The starting design was an antibody Fv modelled against a carrier domain-containing protein from Streptosporangiaceae, sitting across two helical stretches and their neighboring loops.

Target sequence: MGSVTTLTDQIREIWEEVLGISPIDDHDDVFDLGGHSLTITQIIVRMRKRLGVEVELDDFFDNPTIAGIVKLLGDD

Starting Fv: VH: QVQLVQSGAEVKKPGASVKVSCKAFGYSFTVGVIHWVRQAPGQGLEWVGWISPILGSPKYAQKFQGRVTMTRDTSISTAYMELSRLRSDDTAVYYCARESEQPNEPGLAVWGQGTMVTVSS VL: DIQMTQSPSSVSASVGDRVTIACRASQDISNDLNWYQQRPGKAPQLLIYAASNLLSGVPSRFSGSGSGTDFTLTINSLQPEDFATYYCQQDLNTPYTFGGGTKLEIK

The two are predicted to dock like this:
Amino acid sequence: MGSVTTLTDQIREIWEEVLGISPIDDHDDVFDLGGHSLTITQIIVRMRKRLGVEVELDDFFDNPTIAGIVKLLGDD
Amino acid sequence: QVQLVQSGAEVKKPGASVKVSCKAFGYSFTVGVIHWVRQAPGQGLEWVGWISPILGSPKYAQKFQGRVTMTRDTSISTAYMELSRLRSDDTAVYYCARESEQPNEPGLAVWGQGTMVTVSS
Amino acid sequence: DIQMTQSPSSVSASVGDRVTIACRASQDISNDLNWYQQRPGKAPQLLIYAASNLLSGVPSRFSGSGSGTDFTLTINSLQPEDFATYYCQQDLNTPYTFGGGTKLEIK
């Protein structure tokens, strides 16, 4: 039987892979972690492919933390 | 072993609906996305859409928007695709598929056995 | 939508031959290109992901190359079990589109 992982856990794995930083706190600001348009685009692509979520670069400007992105996806 | 098992063949009349199930085994159902792909007899592969089991949110190819509904029940590790207002050109084998659980391995590595849906008057 | 064009639509070859199948995207898809094998009456099976990465368990006689818009699948030393239809597929943007397929017939 499979184990359950949270959406937050799966997003954190993606951010950690792209940014090369671990651990990332859910309230860490992606731009403070060294994120920029290229790395955030890589995060967006992986989130779409692995999680089936569609977020845009502007969403990160408005919601620059893992917790913020998770809340944005839950509101949809 | 990772496996997707689909419901059996269906014969439908034009205007009816069909609901195909896809039960997952051997992995965490909420990790990854379940895709639906169809293949009309003698034809190529066509992506219908996906559903995110953790979110329950689907994405559909524009061609199917308004006629397809994708859902899931995480308690029984099962995804569903319902296609309504069936036409004869919806006759196809319908597959569910997903990517490997391995990080950074895109591509549909796991496929169900397919469900033949025949629409005839 | 991104259109995927495969060529040839069919090819006849002998066991031991080298076969090359081409796939062209209507726009730059970087390396977001997968290759599938489908034997008659069976579901497709993934062979290659991200243009050139061989899925575990796939024989090393299969290889993929290309990036951008032009991609190839190569089968070295064709075996009888390689008789199948081959599809390329882009997974950059939805809808995820497939090529029209290449039917490989063994003479």
């Amino acid at each position: 039987m499979g184990s359950v992982t949270t959406l937050t856990d799966q997003i954190r794995e993606i951010w950690e892979e792209v940014l090369g930083i671990s651990p990332i706190d859910d309230h860490d600001d992606v731009f403070d972690l060294g994120g920029h348009s290229l790395t955030i685009t890589q995060i967006i692509v992986r989130m779409r492919k692995r999680l089936g979520v569609e977020v845009e670069l502007d969403d990160f400007f408005d919601n620059p933390t893992i917790a913020g992105i998770v809340k944005l996806l839950g509101d949809d | 072993q990772v496996q997707l098992v689909q419901s059996g063949a269906e014969v439908k009349k034009p205007g009816a609906s069909v609901k195909v199930s896809c039960k997952a085994f051997g992995y965490s159902f909420t990790v990854g996305v379940i895709h639906w792909v169809r293949q009309a007899p003698g034809q190529g592969l066509e992506w219908v859409g996906w559903i995110s089991p953790i979110l329950g949110s689907p994405k559909y190819a524009q061609k199917f928007q308004g006629r397809v509904t994708m859902t899931r029940d995480t308690s029984i590790s099962t995804a569903y695709m319902e296609l309504s207002r069936l036409r004869s050109d919806d006759t196809a084998v319908y597959y569910c598929a997903r990517e490997s659980e391995q990080p950074n391995e895109p591509g549909l590595a796991v496929w169900g056995q397919g469900t033949m849906v025949t629409v005839s008057s | 939508d991104i259109q995927m064009t495969q060529s040839p639509s069919s090819v006849s070859a002998s066991v031991g031959d080298r076969v090359t199948i081409a796939c062209r995207a209507s726009q730059d898809i970087s390396n977001d290109l997968n290759w599938y094998q489908q034997r008659p009456g069976k579901a497709p099976q993934l062979l290659i992901y991200a243009a050139s990465n061989l899925l575990s368990g796939v024989p090393s006689r299969f290889s993929g190359s290309g990036s951008g818009t032009d991609f190839t699948l190569t089968i070295n030393s064709l075996q009888p079990e390689d008789f199948a239809t081959y599809y390329c597929q882009q997974d950059l943007n939805t809808p995820y589109t497939f090529g029209g397929g290449t039917k490989l017939e063994i003479k």

H: and L: mark the antibody's heavy and light chains, and unprefixed residues belong to the target. Numbering is sequential along each chain. Every gain, loss and tie here, like every structure, was computed rather than measured.

CDR-H2 laid H:Trp50 against Arg48 and Gly52, H:Ile54 against Thr6 and Leu7, and H:Leu55 against Leu7 and Val53. Salt bridges joined H:Lys59 to Glu54 and L:Asp91 to Lys49, while H:Thr30, H:Ser52, H:Asn104 and L:Leu92 supplied hydrogen bonds. Each round was compared with the parent sequence, meaning the best design up to then.

Round 1 changed H:valine 33 to alanine and L:leucine 92 to tyrosine. The valine had grazed Arg50, Leu51 and Gly52, and the leucine's backbone had hydrogen-bonded to Arg48. The pair came out behind in the prediction. No reliable pose emerged, and neither mutation could be blamed separately.

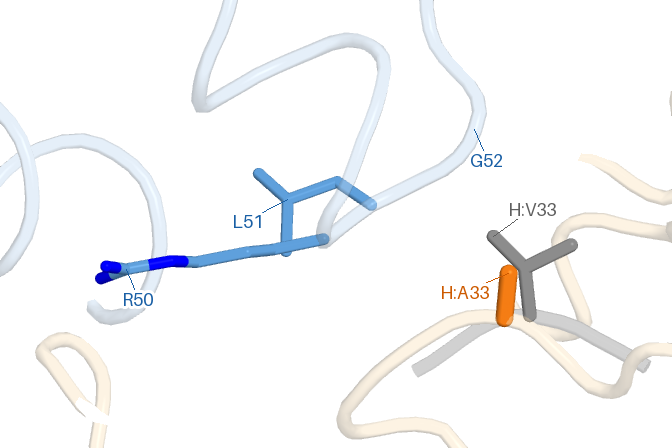
H:valine 33 to alanine near Arg50, Leu51 and Gly52, with the old side chain gray, the new one orange and target residues blue. Each close-up shows one of several predicted models, with close polar atoms joined by dashes; the text follows the consensus of the predictions, so the two can differ.

Round 2 took H:asparagine 104 to glutamine, lengthening an amide that had hydrogen-bonded to Arg46. The prediction was about level, so the parent sequence stayed. Glutamine only brushed Glu17 and Arg46, suggesting that the bond had contributed little.

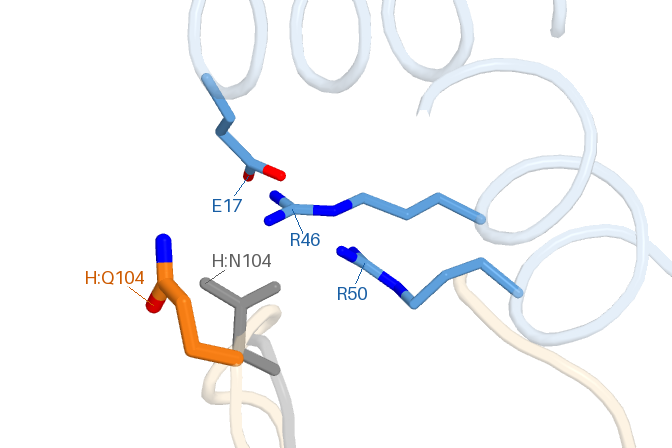
H:asparagine 104 to glutamine beside Glu17, Arg46 and Arg50.

Round 3 combined H:tyrosine 27 to phenylalanine with H:isoleucine 54 to valine. The tyrosine had no consistent target contact, whereas the isoleucine had rested on Thr6 and Leu7. The result was a predicted loss, without a dependable pose. Reduced packing was a plausible cause, though this round could not separate the mutations.

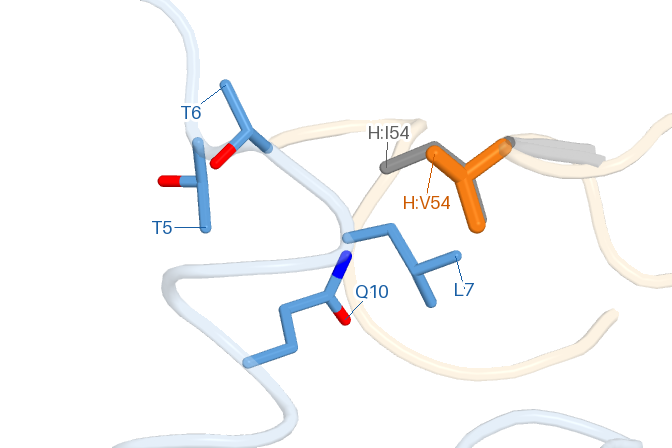
H:isoleucine 54 to valine with Thr5, Thr6, Leu7 and Gln10.

In round 4, H:glycine 32 to aspartate added a charge where there had been only faint contact with Arg50. It roughly tied in the prediction and was not kept. The aspartate skimmed Lys49 and Arg50 without forming a salt bridge, perhaps explaining the lack of benefit. Meanwhile, H:Ile54 traded packing on Leu7 for Gln10.

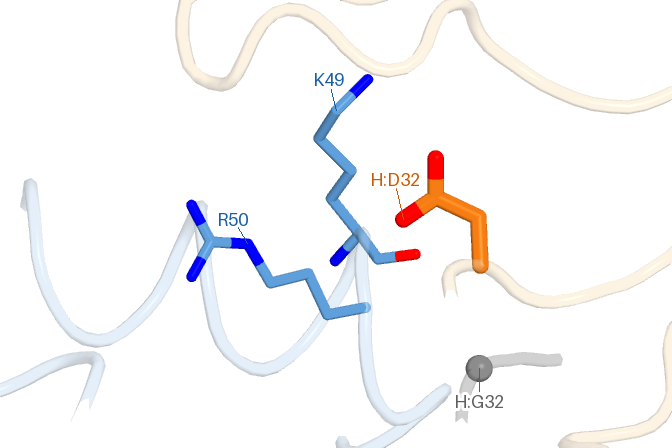
H:glycine 32 to aspartate beside Lys49 and Arg50.

Round 5 changed H:tryptophan 50 to serine and H:serine 52 to isoleucine. The ring had covered Arg48 and Gly52, and the original serine had hydrogen-bonded to Leu51's backbone. This variant fell behind in the prediction and could not be placed with confidence. Removing the broad aromatic face, the bonding hydroxyl or both may have been responsible.

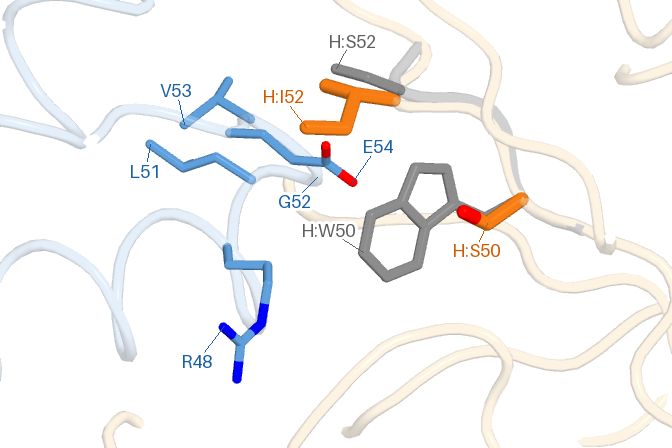
H:tryptophan 50 to serine and H:serine 52 to isoleucine, overlaid on the parent's pose near Arg48, Leu51 and Gly52.

Round 6 tried H:lysine 59 to arginine at the salt bridge with Glu54. The predicted effect was neutral, and lysine stayed. Arginine preserved the bridge and packed against Glu54, while L:Asn93 gained a hydrogen bond to Arg48. Either positive side chain apparently served.

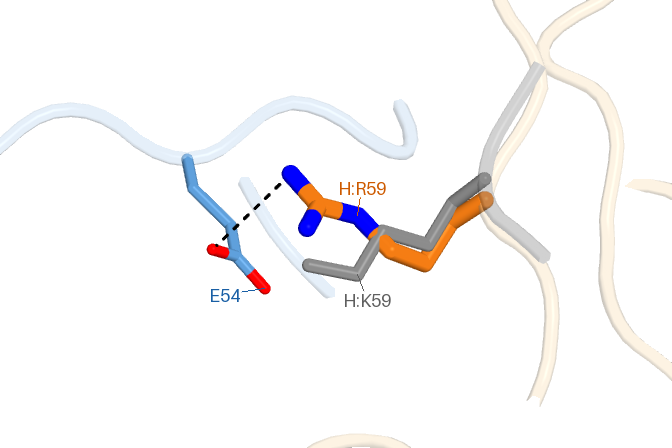
H:lysine 59 to arginine next to Glu54.

Round 7 tested H:isoleucine 54 to valine alone, shortening the side chain that lay on Thr6 and Leu7. A predicted loss followed, so this mutation was unfavorable even without its round 3 partner. There was no trustworthy pose, but isoleucine's extra carbon probably helped it reach the target.

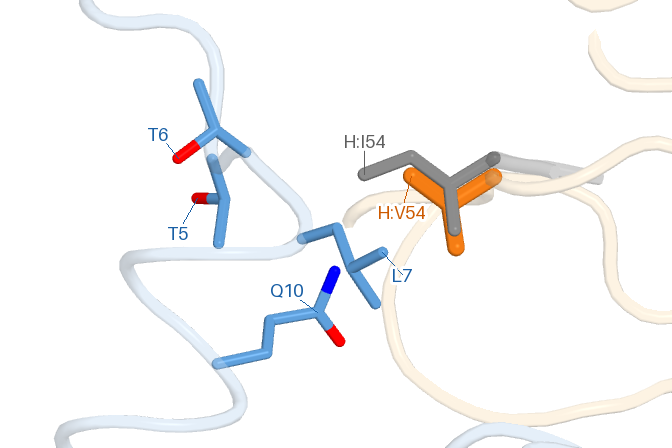
H:isoleucine 54 to valine near Thr6 and Leu7, flanked by Thr5 and Gln10.

Round 8 changed H:serine 28 to asparagine, at a position in light contact with Ser3. It came out ahead in the prediction and became the parent sequence. Asparagine only grazed Ser3 and Thr5, but elsewhere H:Pro103 settled against Glu17, and L:Asp91 added packing and a backbone hydrogen bond to Lys49. The local contacts hardly explained the gain; the Fv may have seated itself differently.

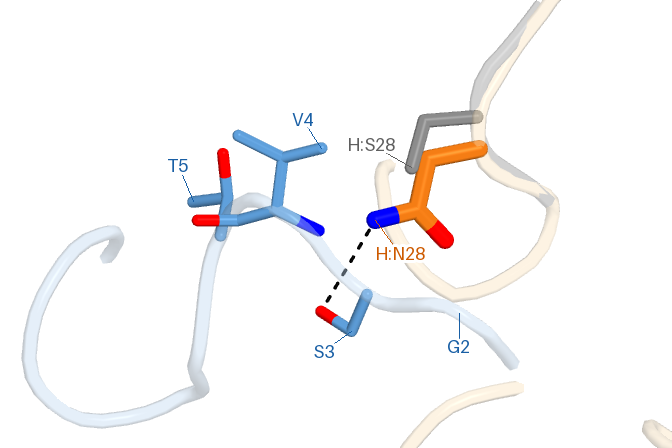
H:serine 28 to asparagine alongside Gly2, Ser3, Val4 and Thr5.

Round 9 paired H:valine 31 to glycine with H:leucine 55 to tyrosine. The valine had packed against Thr5 and Gln10, while the leucine in this parent only brushed Leu7 and Val53. The predicted loss was large and the pose uncertain. Glycine may have removed packing and loosened CDR-H1, or tyrosine may have been too bulky.

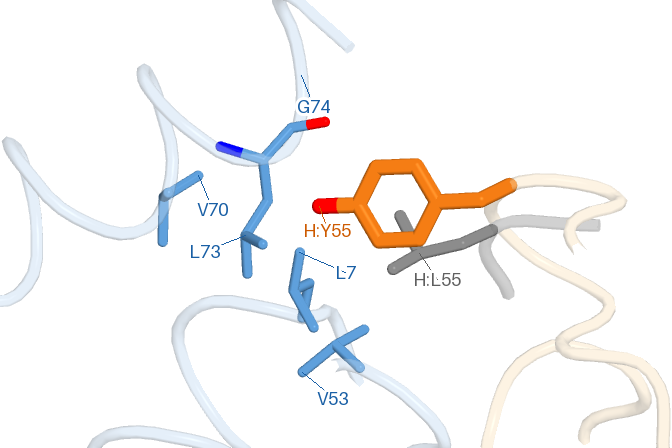
H:leucine 55 to tyrosine among Leu7, Val53, Val70 and Leu73.

Round 10 took H:threonine 30 to glutamate, where the backbone had hydrogen-bonded to Gln10. This came out far behind in the prediction, with no credible pose. Glutamate could in principle make the same backbone bond, so its length, charge or lack of threonine's branching was the likelier problem.

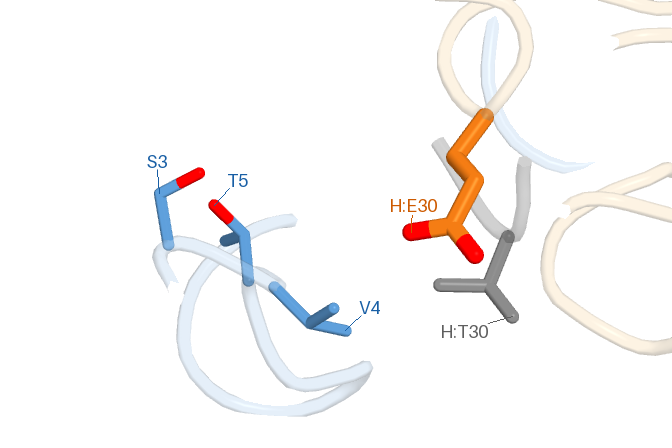
H:threonine 30 to glutamate near Ser3, Val4 and Thr5.

Round 11 brought together H:glycine 32 to glutamine and H:serine 52 to threonine. The glycine had lightly touched Gln10 and Arg50; the serine had bonded to Leu51's backbone and nestled against Gly52. A large predicted loss resulted, leaving the geometry unresolved. Both replacements of H:Ser52 had been branched near the backbone, hinting at crowding, but neither was tested alone.

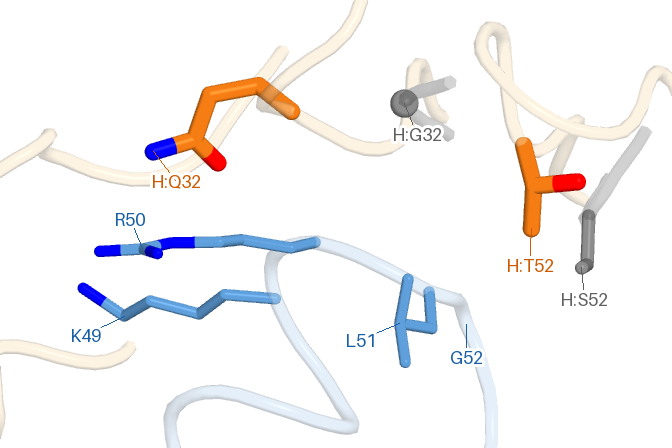
H:glycine 32 to glutamine and H:serine 52 to threonine around Lys49, Arg50, Leu51 and Gly52.

Round 12 combined H:leucine 55 to tyrosine with L:tyrosine 96 to aspartate. Both old residues had made glancing contacts, the leucine with Leu7 and Val53, the tyrosine with Arg48 and Lys49. The prediction put the variant far behind and gave no firm placement. H:Tyr55 was a suspect shared with round 9, although losing the light-chain ring could also have mattered.

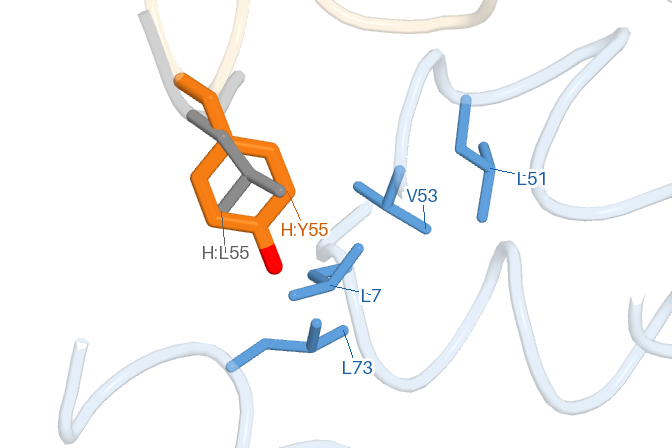
H:leucine 55 to tyrosine with Leu7, Leu51, Val53 and Leu73.

Round 13 changed H:isoleucine 54 to tryptophan, enlarging a side chain that rested on Leu7. It produced a large predicted loss and no convincing pose. With smaller valine also unfavorable, this spot seemed to require a particular size and shape as well as hydrophobicity.

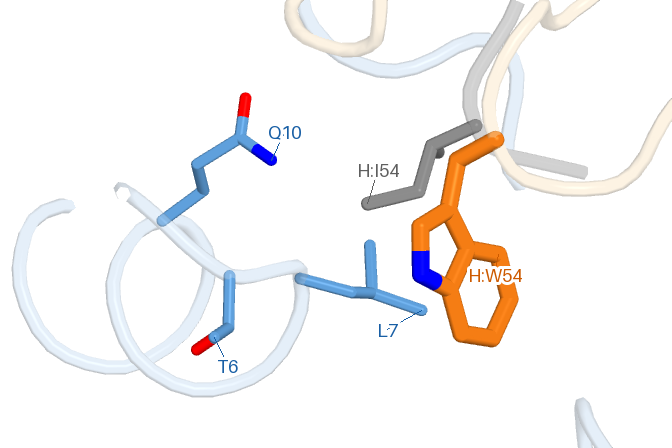
H:isoleucine 54 to tryptophan beside Thr6, Leu7 and Gln10.

Round 14 changed H:valine 31 to lysine and L:aspartate 32 to glutamate. The valine had lain against Thr5 and Gln10, and the aspartate had formed a salt bridge with Lys49. This was a predicted gain, and both mutations entered the parent sequence. The lysine kept packing on Gln10 and bridged to Glu13, while the glutamate paired with Arg48. H:Thr30 added a hydrogen bond to Gln10, H:Gly32 bonded backbone to backbone with Arg50, and L:Asp91's backbone bond moved from Lys49 to Arg48. Lysine's hydrocarbon stem and charged tip plausibly suited the site, but the credit belonged to the pair.

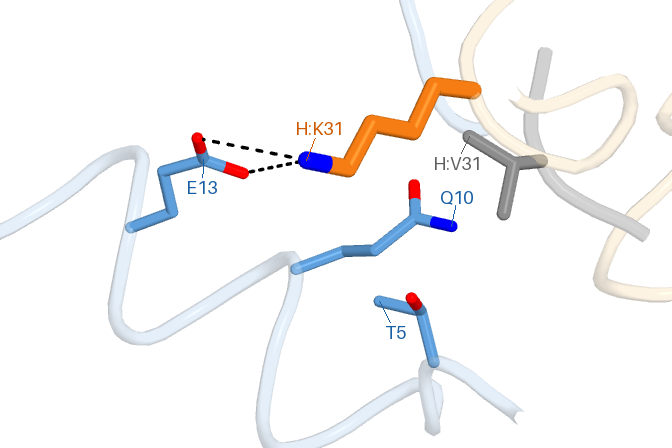
H:valine 31 to lysine near Thr5, Gln10 and Glu13.

Round 15 took H:proline 103 to isoleucine, replacing a ring that leaned on Arg46. The variant came out ahead in the prediction and was kept. Isoleucine packed against Glu13 and Glu17, and its backbone hydrogen-bonded to Arg46. Arg50 gained a salt bridge from H:Glu99 and a backbone hydrogen bond from H:Ser100, though it also lay near the like charge of H:Arg98. The hydrogen bonds from H:Gly32 to Arg50, H:Asn104 to Arg46 and L:Asp91 to Arg48 disappeared. Releasing proline's constraint probably let CDR-H3 rearrange around Arg50.

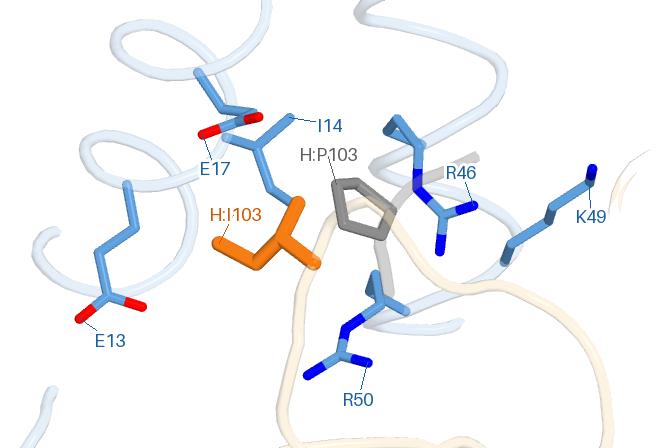
H:proline 103 to isoleucine among Glu13, Glu17, Arg46 and Arg50.

That variant was the best overall, carrying H:Asn28, H:Lys31, H:Ile103 and L:Glu32. It came out far ahead of the start in the prediction, with moderate confidence in its modelled interface.

Final Fv: VH: QVQLVQSGAEVKKPGASVKVSCKAFGYNFTKGVIHWVRQAPGQGLEWVGWISPILGSPKYAQKFQGRVTMTRDTSISTAYMELSRLRSDDTAVYYCARESEQINEPGLAVWGQGTMVTVSS VL: DIQMTQSPSSVSASVGDRVTIACRASQDISNELNWYQQRPGKAPQLLIYAASNLLSGVPSRFSGSGSGTDFTLTINSLQPEDFATYYCQQDLNTPYTFGGGTKLEIK

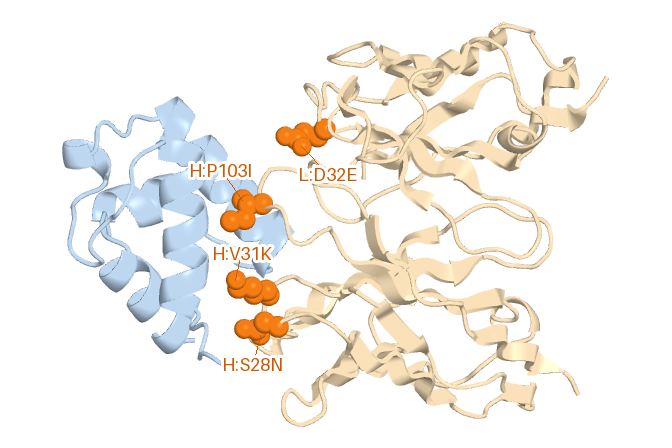
The final complex, with the target pale blue, the binder pale orange and side chains changed from the start as orange spheres.

The predictions favored a binder that matched the target's charges: acidic H:Glu99 at Arg50, L:Asp91 and L:Glu32 at Lys49 (the latter's partner in the final model), lysine or arginine at H:59 for Glu54, and H:Lys31 for Glu13. Simply putting an acid nearby, as at H:32, brought no benefit.

They also favored asparagine at H:28, which ended up hydrogen-bonded to Thr5, threonine at H:30 beside Gln10, and isoleucine at both H:54 and H:103, along with backbone hydrogen bonds to Arg46 and Arg48 through Arg50. The clearest things to avoid were shrinking or enlarging H:Ile54 and placing glutamate at H:30. Keeping aromatic H:Trp50, small polar H:Ser52 and aliphatic H:Leu55 along the stretch from Arg48 to Val53 also looked preferable, though that evidence came only from paired mutations.